# Side-chain swaps in a nanobody designed against a Mycobacteroides franklinii DUF3558 protein

The target is the DUF3558 domain-containing protein from Mycobacteroides franklinii: MENNTCGCLAQARYGVTVAASNYTLDMDKKTYPDSSEFTINGRPARSFYLFQGNADTCAIDIAAPFGTYGVKVDSASGKFGDFPDCLTAARAHLDAFLPYFPA

The starting binder is a nanobody, numbered sequentially rather than by an antibody scheme: EVQLVESGGGLVQPGGSLRLSCAASGVTSIIESMGWFRQAPGKGREFVATHLIGSFAGRTNYADSVKGRFTISRDNAGNSVYLQMNSLRAEDTAVYYCLFELRDPLGPFKTLPYWGQGTQVTVSS

Predicted starting complex, target first:
């Protein structure tokens, strides 16, 4: 409470990056064998952390006809605003971009 | 071809210090992360420390078991990473591996891991 709060301008900041690419979900699985597979509104998706041993940089890729659209979240502080972790923040931002990502 | 060469391992008494080094050659892509992992006999490989590079600007992370005793650093101009290990304990005995994660040129948000062959650290009285 006190550290994100108070009389200090200590703020949780994180970056959000959106990309379209020819990288497929199958390639994601090979690159990140521990990644998680799921669906969003019937569209296949995969979540992963970019760096081994690090929970502060993560991404979600969602299927597209040419490969994937993706959202990456990165936090220098390890804080994600009101979200409890990296992937929760990434999912919220992906959901906001989904109307612009044609299936 | 990317090659990682570790050095600096050895035998040391409890409370002693060692400095590990790892140098990369054949690097043709941007290095995004440098780090150290370790594997004790009969156990899985465990995270020790990482140093993020480039747009991730100097962030370091440590396993709880080594915080305050180990320090990761790198050569700003070179492709080398170091691990200063102080106040060594018997439970630090392991093969230590360096890991570089290089940008995958095929896609955004992707990195490819390259592992060294390991250097033995033995902490024994």
């Amino acid at each position: 409470m006190e550290n994100n709060t108070c009389g200090c301008l200590a703020q949780a900041r994180y970056g959000v990056t959106v990309a379209a690419s020819n990288y497929t979900l199958d390639m994601d699985k090979k690159t990140y064998p521990d990644s998680s597979e799921f669906t969003i509104n019937g569209r296949p998706a995969r979540s992963f952390y970019l760096f081994q041993g690090n929970a502060d940089t993560c991404a979600i890729d969602i299927a597209a006809p040419f490969g994937t659209y993706g959202v990456k979240v990165d936090s220098a502080s390890g804080k994600f605003g009101d979200f409890p972790d990296c992937l929760t923040a990434a999912r919220a931002h992906l959901d906001a971009f989904l109307p612009y990502f044609p299936a | 071809e990317v090659q990682l060469v570790e050095s600096g391992g050895g035998l040391v008494q409890p409370g002693g210090s060692l400095r590990l080094s790892c140098a990369a050659s054949g690097v043709t892509s941007i290095i995004e992360s440098m780090g150290w992992f370790r594997q004790a006999p009969g156990k899985g490989r465990e995270f020790v420390a990482t140093h993020l590079i480039g747009s991730f600007a100097g962030r370091t992370n440590y396993a709880d078991s080594v915080k305050g005793r180990f320090t990761i650093s790198r050569d700003n101009a070179g492709n080398s990473v170091y691990l200063q290990m102080n106040s060594l304990r018997a439970e630090d005995t392991a093969v230590y591996y360096c890991l570089f994660e290089l940008r995958d040129p095929l896609g955004p948000f992707k990195t490819l891991p390259y592992w060294g062959q390991g250097t033995q650290v033995t902490v024994s009285s």

All structures, and all verdicts on whether a swap strengthens, weakens or maintains binding, are computed rather than measured.

## T111N

The CDR3 swap T111N is computed to be neutral, so the starting design remains the parent sequence, the best so far and the basis for the next variant. Asparagine preserves the hydrogen bond from the binder backbone to target Y32 and the bond to the backbone of target L50. It loses threonine's side-chain bond to Y32 and its contact with target F51, which suggests that neither is essential.

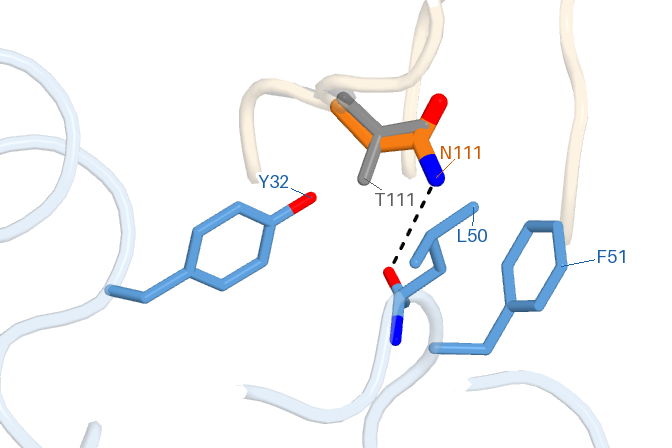
T111N beside target Y32, L50 and F51, with the old side chain in gray, the new one in orange and target residues in blue. Throughout, dashed lines are the polar contacts of just the one model drawn; only those that persist from model to model count as bonds in the text.

## S33G

In CDR1, S33G performs on a par with the parent sequence in silico and is not retained. Serine rests against target F51, whereas glycine, lacking a side chain, only grazes it. Binder W115 gains a contact with target Q52 while binder F109 loses one with target V71. The serine contact appears minor or easily offset.

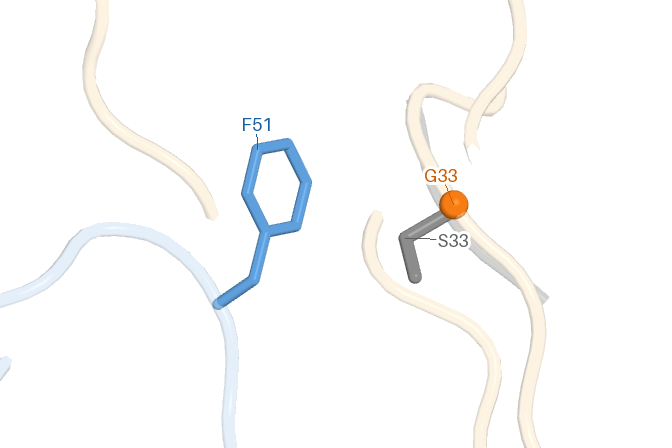
S33G next to target F51.

## G107L and T111Y

The variant combining G107L and T111Y in CDR3 underperforms severely in silico. In the parent sequence, G107 skims target Y23, and T111 engages target Y32, L50 and F51. The variant cannot be placed reliably, so its contacts are unknown. The larger side chains may crowd the loop, but their effects cannot be separated.

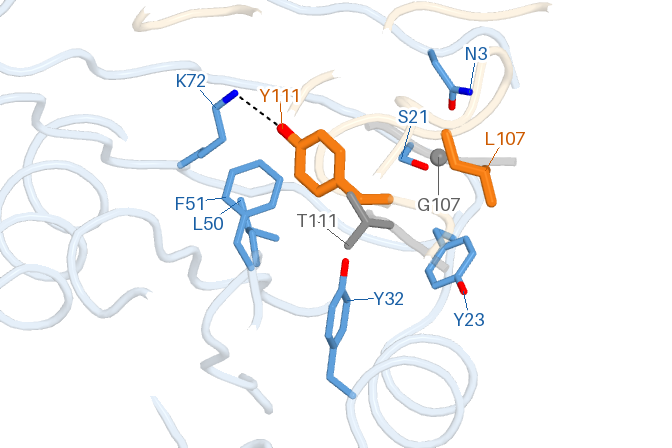
T111Y and G107L among target residues including Y23, Y32, L50 and F51.

## K110F

K110F, also in CDR3, is computed to be highly unfavorable. Lysine lies against target Y23, Y32 and F48 and forms salt bridges with target D28 and D61, a site suited to a hydrocarbon stem with a positive tip. No dependable binding arrangement emerges with phenylalanine, plausibly because a rigid, uncharged ring leaves those acidic groups without their partner.

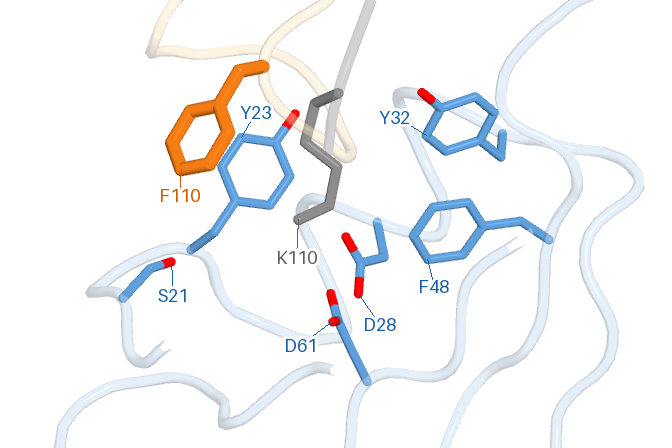
K110F laid onto the pose of the parent sequence, with target S21, Y23, D28, Y32, F48 and D61.

## L99V and F109M

Together, the CDR3 swaps L99V and F109M underperform by a wide margin in silico. The shorter valine loses leucine's contact with target Q52. Phenylalanine 109 covers the target strand residues A19, A59, G70, V71 and K72; methionine keeps only A19 and K72 and adds target T17. Binder T111 also loses its side-chain bond to target Y32. Reduced packing is a likely cause, though neither swap is tested alone.

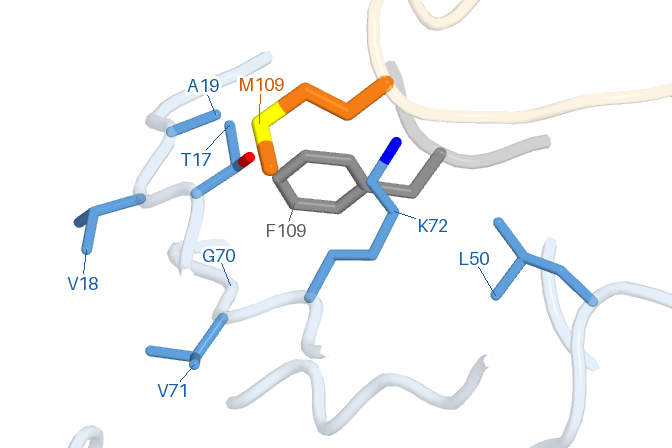
F109M with target residues including T17, A19, G70, V71 and K72.

## G107A

Adding a methyl group to CDR3 through G107A is computed to be unfavorable. Alanine makes fuller contact with target Y23 than glycine does, while the side-chain bond from binder T111 to target Y32 disappears. T111N loses that bond without penalty, so a likelier explanation is that the loop needs glycine's small size or backbone freedom.

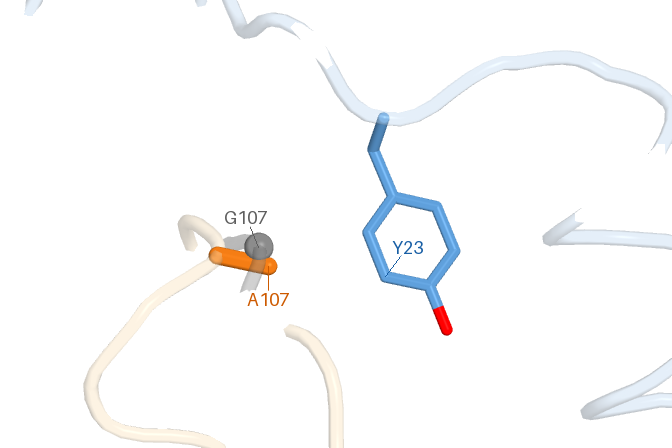
G107A alongside target Y23.

## T111P

The T111P variant greatly underperforms the parent sequence in silico. Proline still touches target F51 but makes none of threonine's hydrogen bonds to target Y32 and L50. Elsewhere in CDR3, L99 loses its contact with target Q52, and E101 and D104 lose their bonds to target Q52 and Y23, respectively. Proline has no amide hydrogen and restricts the backbone, which probably disturbs the fit of the wider loop.

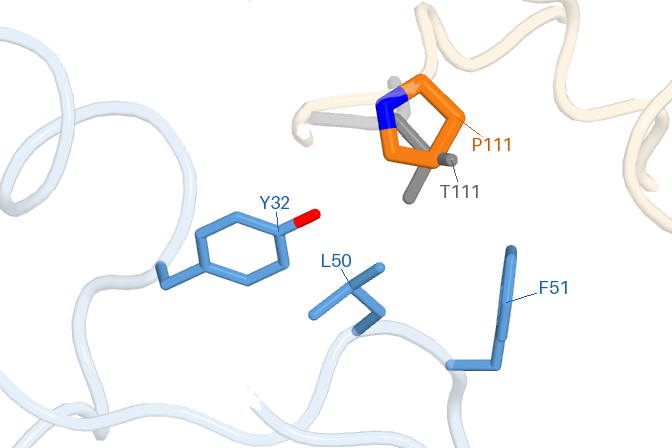
T111P with target Y32, L50 and F51.

## L106D

L106D in CDR3 makes no appreciable difference in silico, and the parent sequence stands. Leucine leans on target Y23 and the helix residue M27, whereas aspartate only brushes Y23. Tolerance of a short, charged replacement suggests that this hydrophobic contact contributes little.

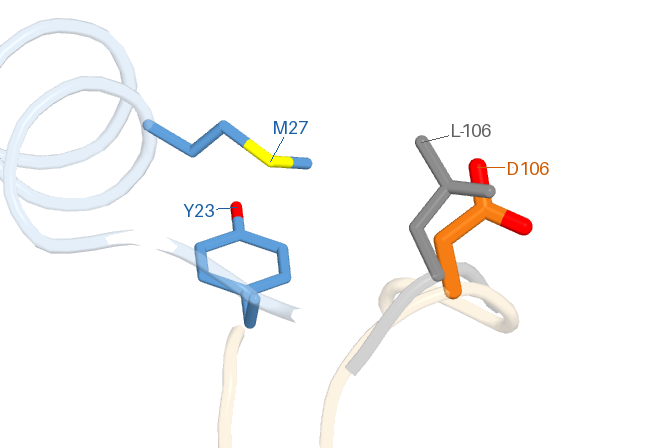
L106D near target Y23 and M27.

## F109Y

The CDR3 swap F109Y is computed to be favorable and enters the parent sequence. The ring keeps its contacts with target A19, A59 and K72 and exchanges G70 and V71 for F48 and L50. Tyrosine also forms a hydrogen bond to target D61, a salt-bridge partner of binder K110. The gain plausibly comes from preserving aromatic packing while offering a hydroxyl to that carboxylate.

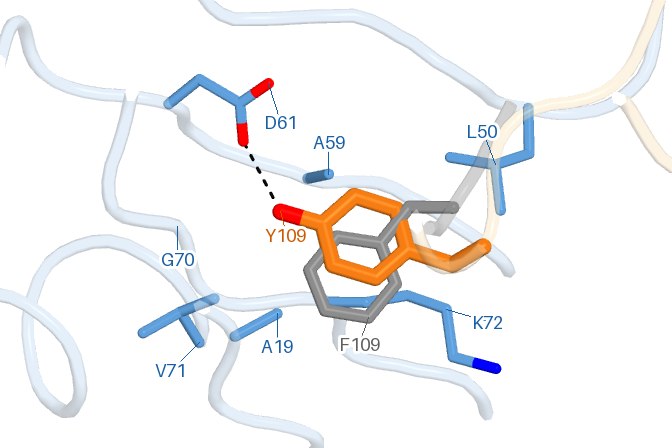
F109Y among target A19, L50, A59, D61, G70, V71 and K72.

## L106W and P108Y

With L106W and P108Y in CDR3, the variant underperforms the new parent sequence heavily in silico. Despite its size, tryptophan makes less contact with target Y23 than leucine does. Tyrosine 108 meets target T17 and A19, where proline meets A19 and S21. The loop may accommodate large rings poorly or depend on proline's rigidity; the pair does not distinguish these possibilities.

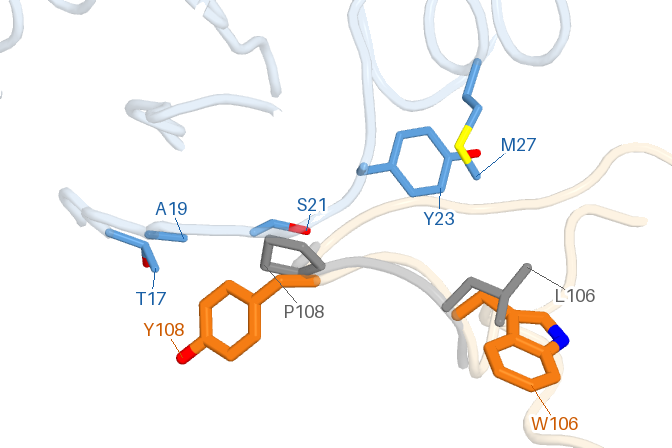
P108Y and L106W with target T17, A19, S21, Y23 and M27.

## A57E

A57E in CDR2 is computed to be neutral, and this variant is set aside. Neither alanine nor glutamate contacts the target consistently, which may be why the added charge is tolerated. Binder Y109 loses its contact with target L50 at no evident cost.

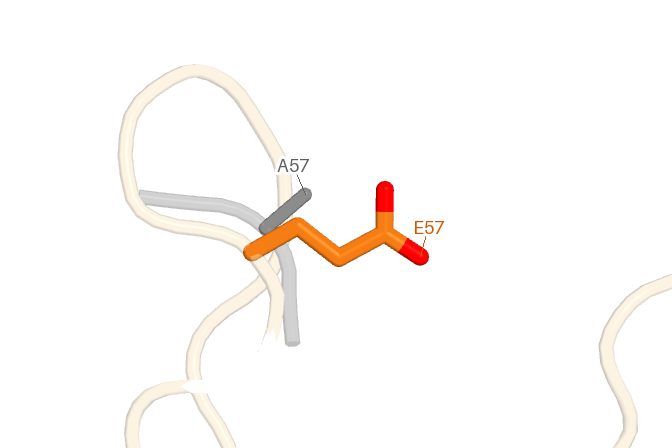
A57E, with no target residue near enough to be drawn.

## T50S and A57E

Pairing T50S with A57E in CDR2 yields a variant that outperforms the parent sequence in silico, and both swaps are carried forward. Threonine 50 lies at the edge of contact with target Q52, and neither new residue engages the target persistently. Because A57E alone is neutral, the gain points to T50S, by itself or in concert with the glutamate. The contacts do not explain it.

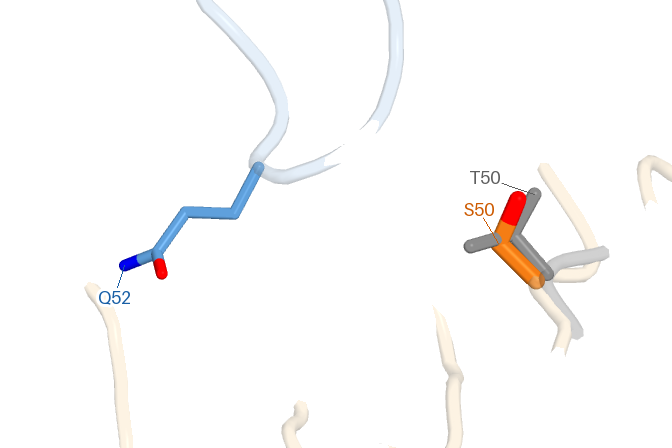
T50S beside target Q52.

## L52F and G107N

L52F in CDR2 with G107N in CDR3 is computed to be strongly unfavorable. Phenylalanine keeps leucine's contact with target F51 and adds N54, while asparagine settles against target Y23 and hydrogen-bonds to S21. Binder F56 gains contacts with target S75 and A76, and binder R59 shifts its salt bridge from target D74 to D56. Binder P108, however, parts from target A19 and S21. The added contacts may come at the expense of loop fit, although neither swap can be blamed individually.

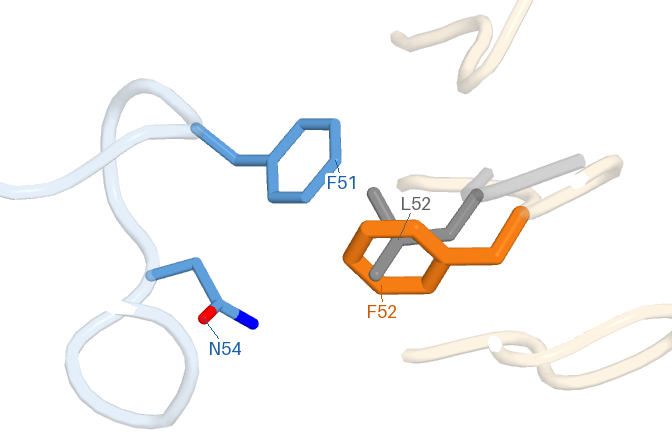
L52F with target F51 and N54.

## T111V

In CDR3, T111V outperforms the parent sequence in silico and is adopted. Valine has threonine's branched shape, with a methyl in place of the hydroxyl. The side-chain hydrogen bonds to target Y32 and L50 vanish, but the backbone bond to Y32 and the contact with target F51 persist, and binder L106 regains contact with target M27. A compact nonpolar group may suit these aromatic neighbors better. Together with T111N and T111P, this suggests that the backbone bond matters more than the side-chain bonds.

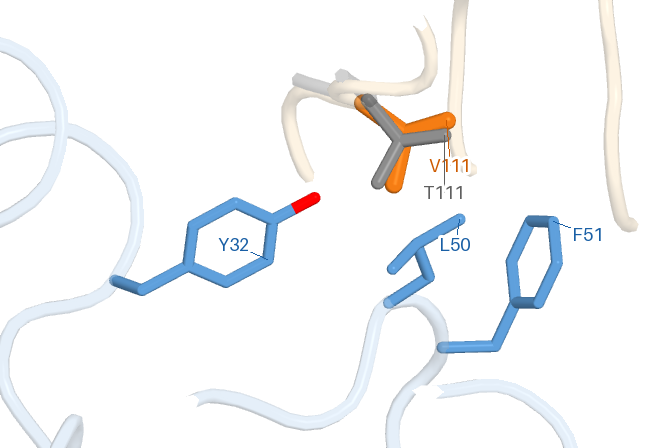
T111V beside target Y32, L50 and F51.

## G107D

The CDR3 variant G107D underperforms in silico. Where glycine only skirts target Y23, aspartate presses against it and hydrogen-bonds to target S21, and binder Y109 picks up target T17. In exchange, binder P108 loses target A19 and S21, as in the variant containing G107N, and binder L106 loses target M27. A side chain at 107 again seems to unsettle its neighbors.

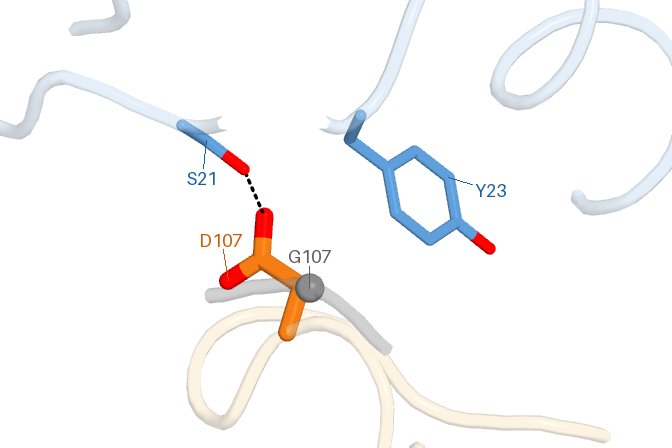
G107D with target S21 and Y23.

## R59M and Y109A

Combining R59M in CDR2 with Y109A in CDR3 is computed to be very unfavorable. Methionine stays against target A76 but forfeits arginine's salt bridge to D74 and hydrogen bond to the S75 backbone. Alanine gives up tyrosine's bond to target D61 and its packing against F48, L50, A59 and K72, leaving only glancing contact with target Y32 and L50. Either loss could be substantial, and their shares are unresolved.

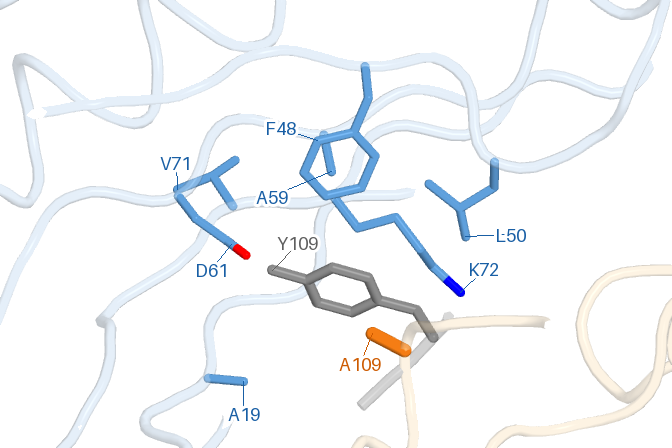
Y109A among target residues including F48, L50, A59, D61 and K72.

## S33F

S33F in CDR1 is computed to be unfavorable. Like serine, phenylalanine contacts target F51, but binder F56 now loses its own contact with that ring. Binder F47 separates from target G53, and binder R59 trades target D74 for D56. Since glycine is tolerated at 33, the penalty probably reflects excess bulk displacing nearby residues.

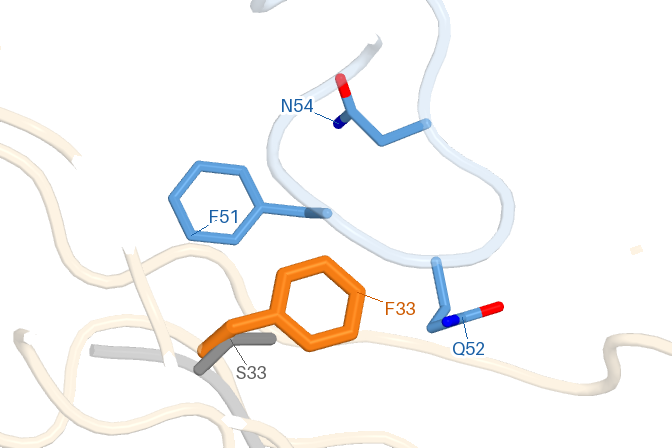
S33F near target F51, Q52 and N54.

## D104N

The D104N variant roughly matches the parent sequence in silico and is not kept. Asparagine at this CDR3 position preserves aspartate's hydrogen bond to target Y23, so the negative charge appears dispensable. Binder L106 loses contact with target M27, a loss also tolerated in L106D.

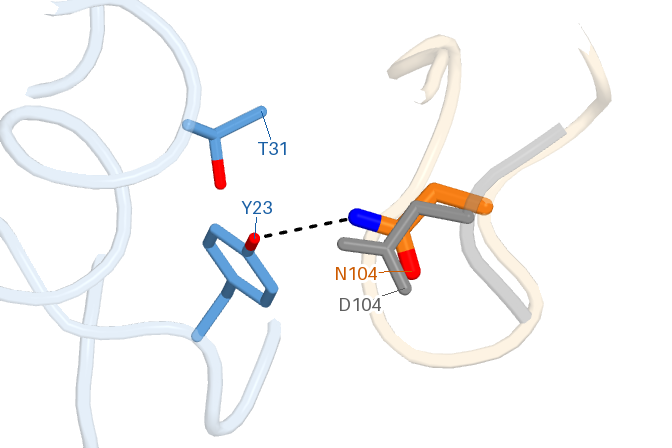
D104N with target Y23 and T31.

## L112I

L112I in CDR3 is computed to have little effect, leaving the parent sequence unchanged. Leucine has only marginal contact with target T31, and isoleucine has no lasting contact with the target. Binder E101 gains packing against target Q52 without evident benefit. Position 112 appears peripheral, at least for so conservative a swap.

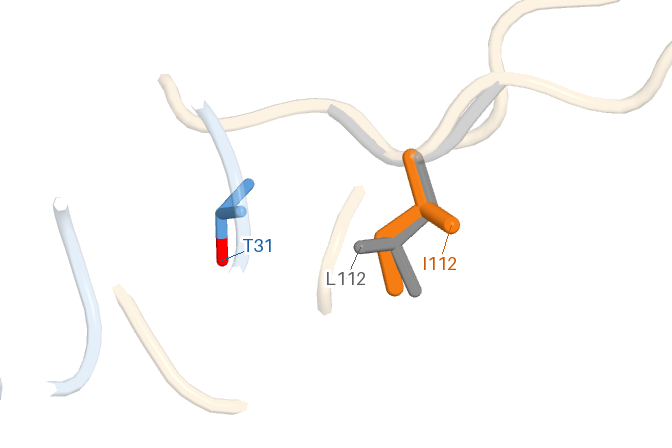
L112I near target T31.

## Final design

The best design overall carries T50S, A57E, F109Y and T111V. It far outperforms the starting nanobody in silico, and its interface is predicted with confidence.

Final sequence: EVQLVESGGGLVQPGGSLRLSCAASGVTSIIESMGWFRQAPGKGREFVASHLIGSFEGRTNYADSVKGRFTISRDNAGNSVYLQMNSLRAEDTAVYYCLFELRDPLGPYKVLPYWGQGTQVTVSS

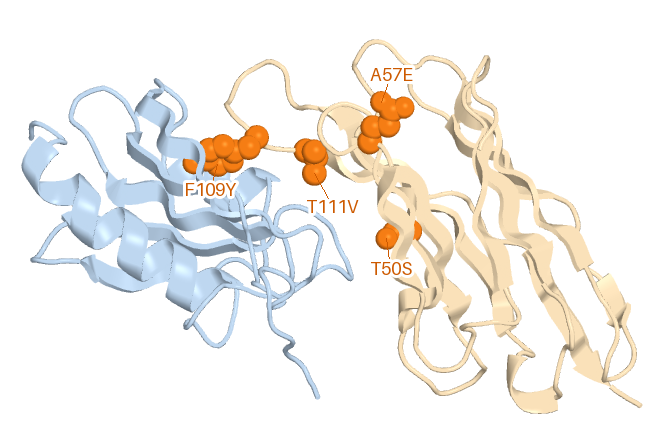
The whole final complex, with the target in pale blue, the binder in pale orange and side chains that differ from the start as orange spheres.

## What the predictions favor

The predictions favor an interface centered on binder residues 109 to 111. Tyrosine is preferred at 109, where it covers target F48, L50, A59 and K72 and hydrogen-bonds to D61. Lysine at 110 matches an aromatic site bordered by target D28 and D61. Position 111 does best with compact, nonpolar valine and a backbone able to bond to target Y32. Earlier in the loop, glycine is favored at 107, beside a proline at 108 that rests on target A19 and S21.

The target loop from F51 to G53 supplies another modelled anchor. Binder E32, S33, L52, F56, E101 and V111 surround F51, binder F37, L99 and E101 meet Q52, and binder F47 meets G53. A small residue is preferred at binder position 33. Binder R59 complements target D74, although its contribution is not isolated, and serine at binder position 50 is favored alongside E57 for reasons the contacts leave open. Binder positions 104 and 112 accept conservative swaps, and 106 accepts aspartate.

The predictions argue against any of the tested side chains at binder position 107, proline at 111, a bulky ring at 33 and an uncharged ring in place of K110. Variants lacking the ring at 109 also fare poorly, though each carries another swap. Added contacts are not expected to strengthen binding when they displace those that neighboring residues already make.